# Designing a minibinder against a GreA/GreB C-terminal domain protein

We begin with a 65-residue helical minibinder, its second helix lying against a GreA/GreB C-terminal domain-containing protein from Rhodobacterales. The structures and binding effects that follow all come from computational prediction, with no laboratory test behind them.

The target: MTIVNLAQPPTGGDFRSIFARTAAETGFLLTANDRSGVERMLRHRGTKHAPNPALLNGLLRHKLRISQPAPEPVPPTLVVAGCHVTYMISGEGARSGTLVMSSVPVPGRLLVATLLGATLLGMRKMQKVPLLRDTGEIDTLVVLDVAPPPEFDAA

The starting design: MTLKEIKEVIKEKLKEKGMSKYKNFEELVNDFSFFVIFSGPESKEEIEEEIDEYEEEFEEYLKEN

Structure prediction before any mutation:
């Protein structure tokens, strides 16, 4: 028999303690580099070109709020900026792209400054999470694979 | 549920508890909406139960502003 909450310290009426417990349960992990990148993006209005910047800003702030620090060395299964991620949205086939800390669209790149990219950042391989769409609909997103960015030819 | 539906459930429940009078009410609704999306209440009833369970915490947060 496992006693799970008996020694937990009292929490006052702090709304943030609710988020802290939930953050541990969701399991999002951010590296220090990615956390800083998101903070810079928010500070410098890097989301201004999104279809709904207020919504994207809210999601990015939430991600910062609930994410735990990633362990070092960074697990190869963790979605970080620069990685190539393969993912699936419920009802669709698998798709992939390189996740980048940017707001400038380039074919083959997934921007952290999108609802999809912001959700992918800090997920782990085989993690399944809700995906908020620009329409307000909520789908399911799963990461199928994570790979480092392609290296240029070994010389 | 959609984001709009989630926000409406949260707003309605908090208004029933008299919390819409606080100036940061809309901010709380928005913040809690993301909690709901990612953290597990999957129905109107579950959202309302969560709000009932943490009523004092919601109100203390609102009073601090």
């Amino acid at each position: 028999m496992t006693i799970v909450n008996l020694a937990q310290p009292p929490t006052g009426g702090d709304f943030r303690s609710i988020f802290a417990r939930t953050a541990a349960e969701t399991g999002f992990l951010l590296t220090a580099n990615d956390r800083s990148g998101v903070e810079r993006m928010l500070r410098h209005r890097g989301t201004k070109h999104a279809p709904n910047p207020a919504l994207l800003n809210g999601l990015l702030r939430h991600k910062l709020r609930i994410s735990q620090p990633a362990p070092e060395p960074v697990p190869p299964t963790l979605v970080v900026a620069g990685c190539h991620v393969t993912y699936m949205i419920s009802g669709e086939g698998a798709r992939s792209g390189t996740l980048v800390m940017s707001s400038v669209p380039v074919p083959g790149r997934l921007l952290v400054a999108t609802l999809l990219g912001a959700t992918l950042l800090g997920m782990r391989k085989m993690q399944k999470v809700p995906l908020l769409r620009d329409t307000g609909e909520i789908d399911t997103l799963v990461v199928l694979d994570v790979a480092p960015p392609p290296e240029f030819d070994a010389a | 549920m959609t984001l709009k539906e989630i926000k409406e459930v949260i707003k309605e429940k908090l208004k029933e508890k008299g919390m819409s009078k606080y100036k940061n009410f809309e901010e709380l609704v928005n913040d809690f909406s993301f909690f709901v999306i990612f953290s597990g209440p999957e129905s109107k009833e579950e959202i309302e139960e969560e709000i009932d369970e943490y009523e004092e915490e919601f109100e203390e947060y609102l009073k601090e502003n």

On that helix, Phe34, Phe35, Ile37 and Phe38 meet a largely hydrophobic surface, while Asp31 forms a salt bridge with target Arg65. The first helix contributes Leu3, and the third rests against target Phe15 and Ile18. Each trial modifies the parent sequence, the best design so far.

## Trial 1: Phe38Leu, Glu57Asp, Tyr61Trp

Binder Phe38 sits among target Phe28, Leu59, His62 and Pro130; Glu57 touches target Ile18, and Tyr61 target Phe15. Computed against the parent, these substitutions are strongly negative for binding. No reliable pose emerges, so we cannot assign the blame.

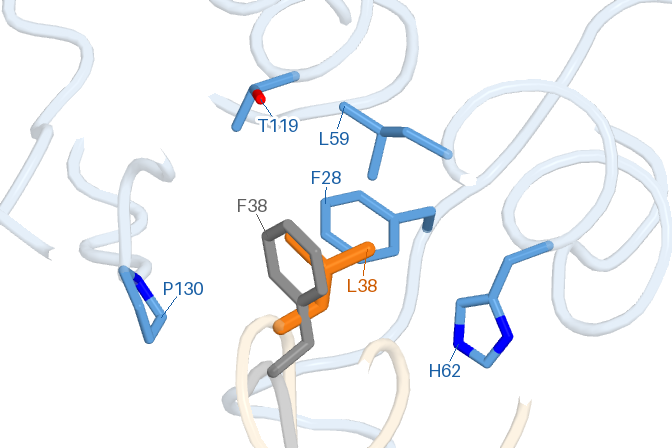
Phe38Leu near target Phe28, Leu59 and His62, with the old side chain gray, the new orange and target residues blue. Dashes in these pictures mark polar contacts in a single prediction; only those that persist from model to model count as bonds in the text.

## Trial 2: Leu28Ala, Phe35Tyr, Phe38Met

Binder Leu28 touches target Phe15, Phe35 meets target Phe19 and Thr22, and Phe38 occupies its pocket. Given these substitutions, the model would expect diminished binding. The placement is uncertain, perhaps because several hydrophobic contacts are disturbed together.

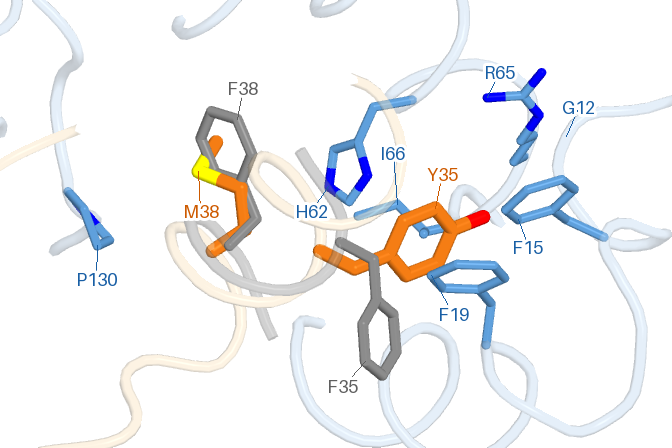
Phe35Tyr and Phe38Met with target Phe19, His62 and Pro130.

## Trial 3: Glu27Asp, Phe35Gln, Pro41Leu

Of these binder residues, only Phe35 steadily touches the target, at Phe19 and Thr22. With all three substitutions, the binder is expected to bind more tightly, and they carry forward. Gln35 keeps those neighbors and hydrogen-bonds to target Thr22 and the Ile18 backbone. Asp27 and Leu41 make no lasting contact, so the amide is the likeliest contributor, though it is not tested alone.

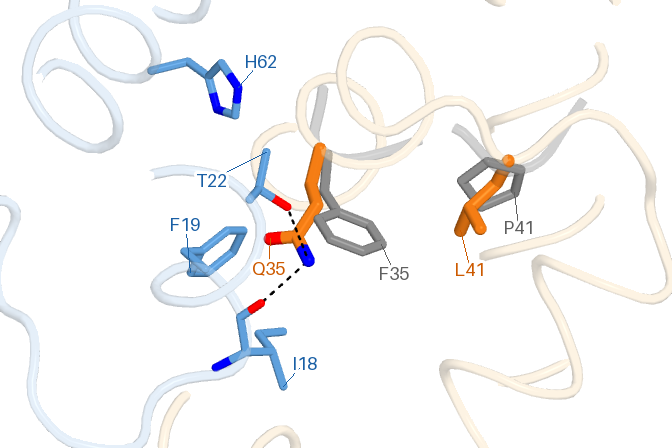
Phe35Gln and Pro41Leu with target Ile18, Phe19 and Thr22.

## Trial 4: Phe34Tyr

Binder Phe34 nestles against target Leu55, Gly58, Leu59, His62 and Leu132. Scoring the tyrosine suggests poorer binding. It hydrogen-bonds to the target's Leu55 backbone but loses Leu132; the bond may not repay the cost of burying a hydroxyl.

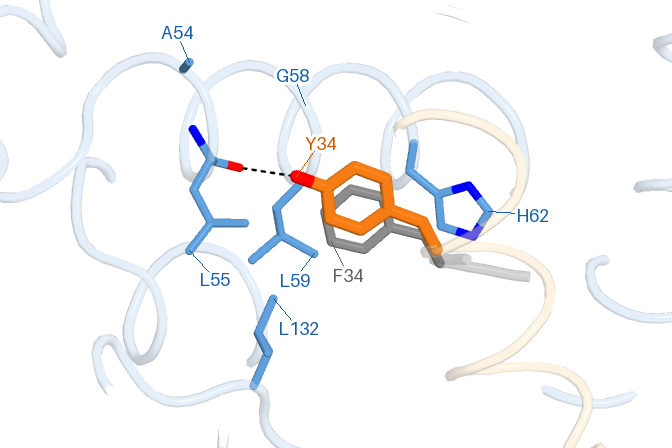
Phe34Tyr with target Leu55, His62 and Leu132.

## Trial 5: Tyr54Val

Binder Tyr54, on the third helix, leans on target Ile18. Computed against the parent, valine is essentially flat for binding, and we keep tyrosine. Valine still reaches Ile18, so this contact apparently needs no ring.

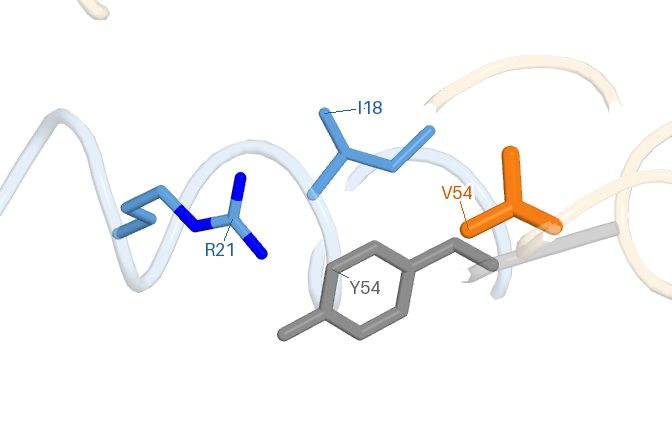
Tyr54Val with target Ile18 and Arg21.

## Trial 6: Ser39Leu

Binder Ser39, on the second helix, only grazes target Thr22 and Glu25. Given leucine, the model would expect improved binding, and it joins the parent sequence. Leu39 lies against target Arg21 and Thr22, probably covering nonpolar parts of those polar residues that serine cannot reach.

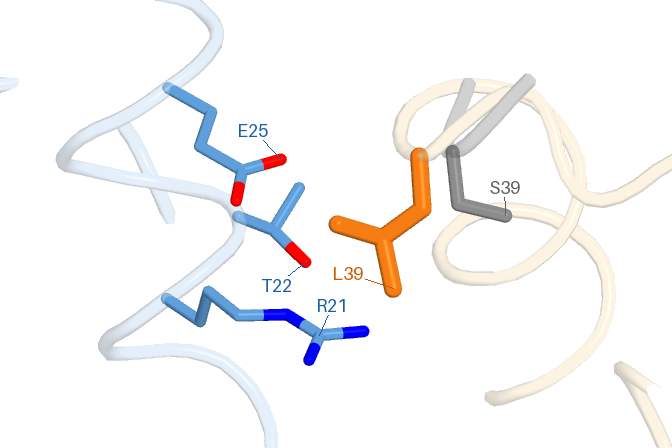
Ser39Leu with target Arg21, Thr22 and Glu25.

## Trial 7: Phe32Thr, Glu56Ser, Phe58Val

Binder Phe32 and Phe58 both touch target Ile18, Phe58 also meets target Phe15, and Glu56 skims the target around Gly12. With these substitutions, the binder is expected to bind less tightly. None of the replacements holds a contact, the pose shifts, and binder Gln35 loses its backbone hydrogen bond. The rings may have been bracing this side of the interface.

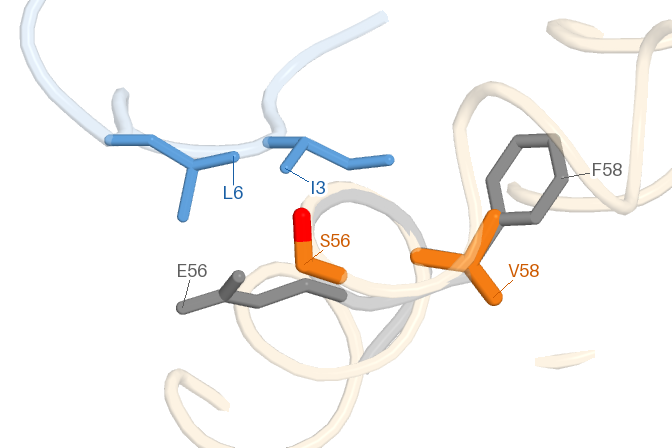
Phe58Val and Glu56Ser near target Ile3 and Leu6, with the old binder laid onto the new pose.

## Trial 8: Leu3Phe, Phe32Asn, Tyr61His

Binder Leu3 meets target Leu55, Leu132 and Gly136, with a backbone hydrogen bond to the glycine. Phe32 touches target Ile18, and Tyr61 target Phe15. Scoring the substitutions suggests much poorer binding. The model cannot settle on a pose, leaving the cause open.

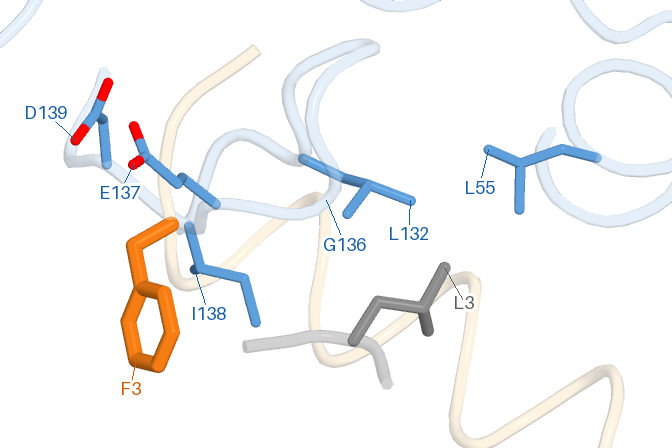
Leu3Phe near target Leu55, Leu132 and Gly136, with the variant laid onto the earlier pose.

## Trial 9: Leu39Met, Glu53Tyr, Tyr61Lys

Binder Leu39 covers target Arg21 and Thr22, Glu53 has no steady partner, and Tyr61 touches target Phe15. Computed against the parent, the combination is negative for binding. The binder shifts: Met39 trades target Thr22 for Ile18, Tyr53 brushes target Phe15, and Lys61 meets target Phe19. Binder Gln35 and Glu57 stop packing against target Ile18, which may contribute.

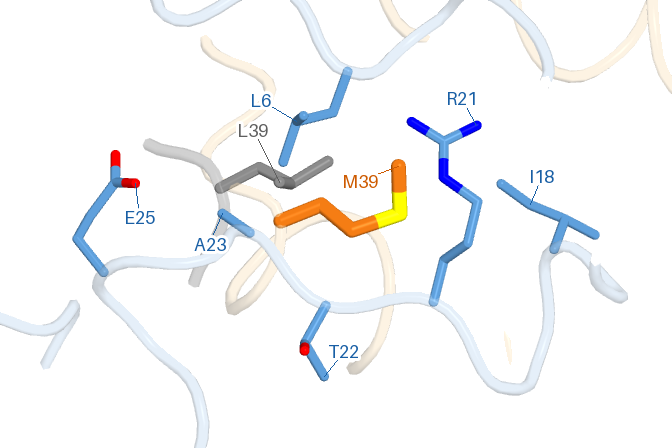
Leu39Met with target Ile18, Arg21 and Thr22.

## Trial 10: Ile37Leu, Leu39His, Glu53Lys

Binder Ile37 rests on target Pro130, Leu132 and Ile138, Leu39 lies on target Arg21 and Thr22, and Glu53 is free. Given these substitutions, the model would expect greatly diminished binding. No dependable pose remains to show whether shape, polarity or charge is responsible.

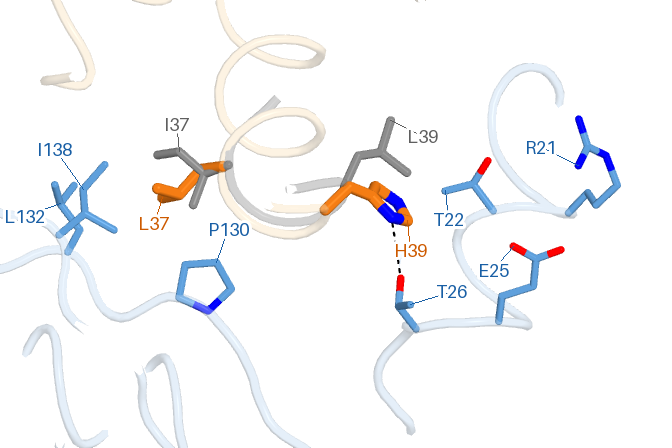
Ile37Leu and Leu39His with target Arg21, Thr22, Pro130 and Leu132.

## Trial 11: Phe34Ser

Binder Phe34 covers the target helix from Leu55 to His62. With serine there, the binder is expected to bind far less tightly. Its placement becomes uncertain, presumably because a small polar residue leaves this hydrophobic patch unfilled.

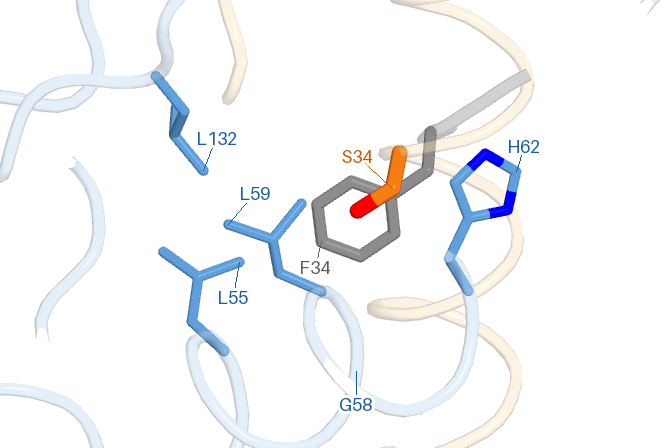
Phe34Ser with target Leu55, Leu59 and His62.

## Trial 12: Thr2Asn, Phe34Val, Phe38Tyr

Binder Thr2 grazes target Gly136, while Phe34 and Phe38 share target Leu59 and His62. Scoring these substitutions suggests much poorer binding. Asn2 and Tyr38 keep their predecessors' contacts, but Val34 loses target Leu55, Gly58 and Leu132. That makes valine the main suspect, although the new hydroxyl could also cost something.

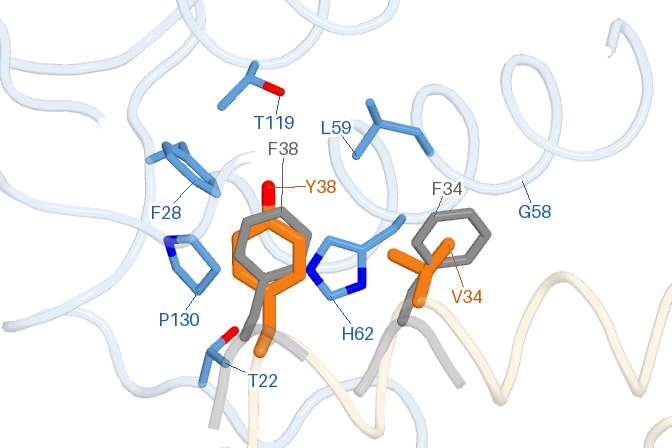
Phe38Tyr and Phe34Val with target Phe28, Leu59 and His62.

## Trial 13: Phe34Lys

The ring of binder Phe34 lies over target Gly58, between bulkier neighbors. Computed against the parent, lysine is strongly negative for binding. No convincing pose appears; a flexible, charged chain probably suits this greasy surface badly.

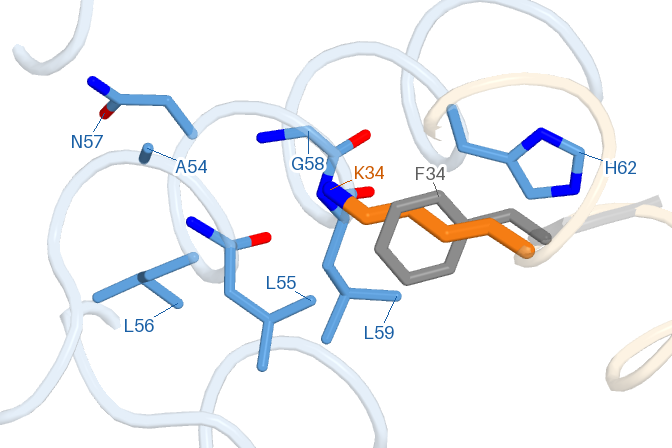
Phe34Lys near target Leu55, Gly58 and Leu59, with the variant laid onto the earlier pose.

## Trial 14: Leu39Asn

Binder Leu39 contacts target Arg21 and Thr22. Given asparagine, the model would expect diminished binding. Asn39 scarcely reaches either, suggesting that this position benefits from nonpolar bulk despite its polar neighbors.

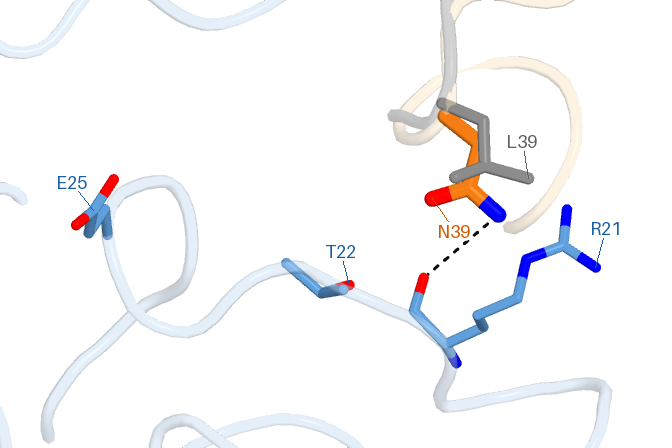
Leu39Asn with target Arg21, Thr22 and Glu25.

## Trial 15: Phe34Leu

Binder Phe34 spans target Leu55, Gly58, Leu59, His62 and Leu132. With leucine, the binder is expected to bind about as tightly, and the parent stays. Leu34 retains only target Gly58 and His62. Its hydrophobic bulk may suffice here, though the contacts alone do not explain the tolerance.

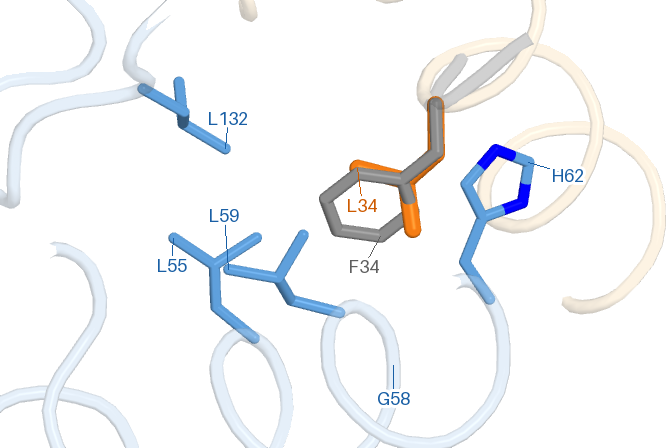
Phe34Leu with target Gly58, Leu59 and His62.

## Trial 16: Gln35Asn

Binder Gln35 touches target Ile18 and Phe19 and hydrogen-bonds to the Ile18 backbone. Scoring asparagine suggests better binding, so it carries forward. Asn35 bonds to the backbone of both residues and reaches target His62. Binder Leu28 and Phe32 now meet target Phe19, and Phe38 gains a backbone hydrogen bond to target Thr26. The shorter amide seems to allow a closer fit.

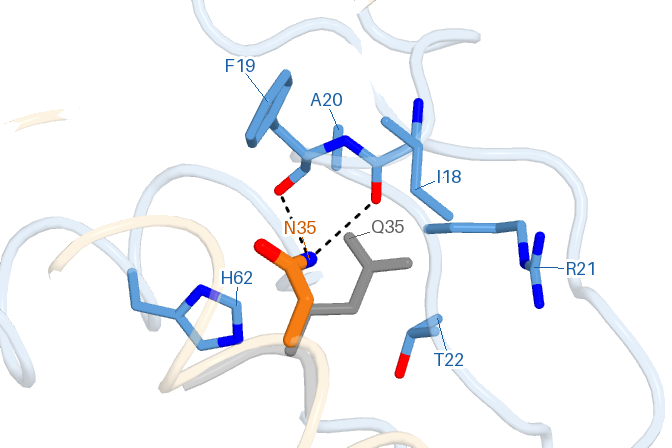
Gln35Asn with target Ile18, Phe19 and His62.

## Trial 17: Leu39Ala

Binder Leu39 still lies on target Arg21 and Thr22. Computed against the new parent, alanine is negative for binding. Ala39 keeps only Thr22, and binder Asn35 exchanges its bond to the target's Ile18 backbone for one to Thr22. Alanine is nonpolar but probably too short.

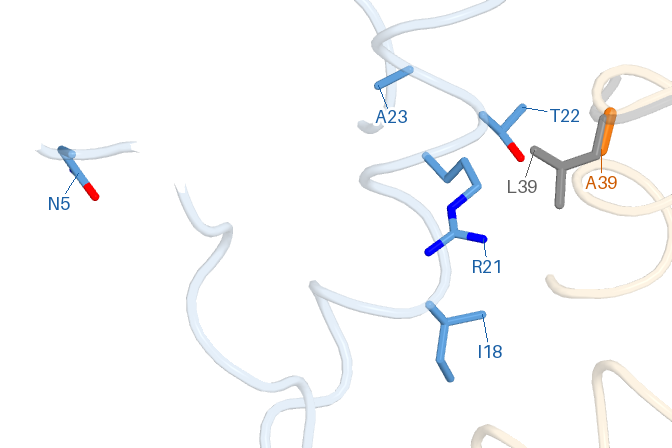
Leu39Ala with target Ile18, Arg21 and Thr22.

## Trial 18: Phe34Leu alongside Asn35

In this parent, binder Phe34 touches target Leu55, Gly58, Leu59 and His62. Given leucine, the model would expect diminished binding. Leu34 again keeps only Gly58 and His62, but now Asn35 also loses target His62 and Phe38 its bond to target Thr26. The fit around asparagine may depend on the ring: a substitution tolerated beside one neighbor can cost something beside another.

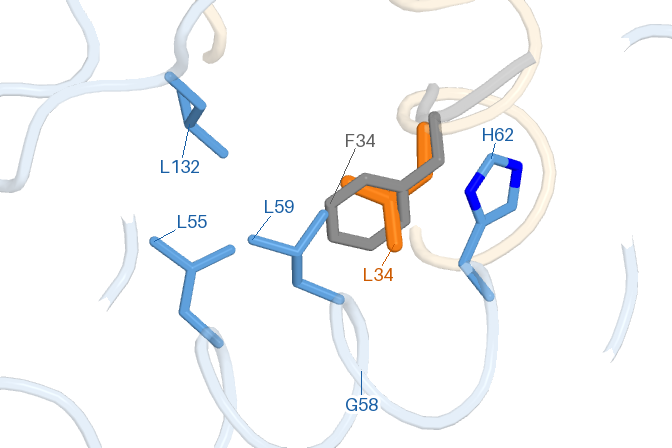
Phe34Leu with target Leu55, Gly58 and His62.

## What this target wants

The best design comes from trial 16 and is predicted to bind far better than the start, with a confidently modelled interface. It carries Glu27Asp, Phe35Asn, Ser39Leu and Pro41Leu.

Its sequence: MTLKEIKEVIKEKLKEKGMSKYKNFEDLVNDFSFNVIFLGLESKEEIEEEIDEYEEEFEEYLKEN

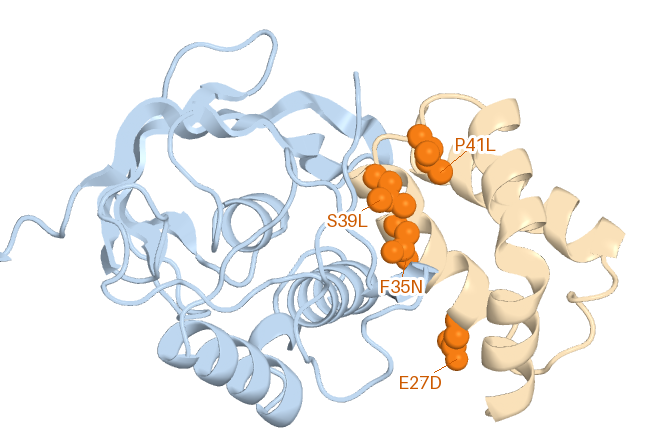
The final complex, with the target pale blue, the binder pale orange and side chains that differ from the start as orange spheres.

The predictions favor a hydrophobic second helix with a well-placed amide. At binder position 34 they favor phenylalanine over the target's Leu55 to His62 patch; at 35, asparagine bonding to the target's Ile18 and Phe19 backbone; and at 39, leucine against target Arg21 and Thr22.

Around these, binder Phe38 sits by target Phe28 and Pro130, Leu3 and Ile37 cover target Leu132, and Leu28, Phe32, Phe58 and Tyr61 gather around target Phe19. Keeping them looks prudent, though they are only ever changed in combinations. Binder Asp31 and Glu50 pair with target Arg65 and Arg21, bridges that go untested, while position 54 tolerates valine in the parent where it is tried.

The predictions argue against small, polar or charged residues at 34, short or polar ones at 39, and stripping the rings from 32 and 58 together.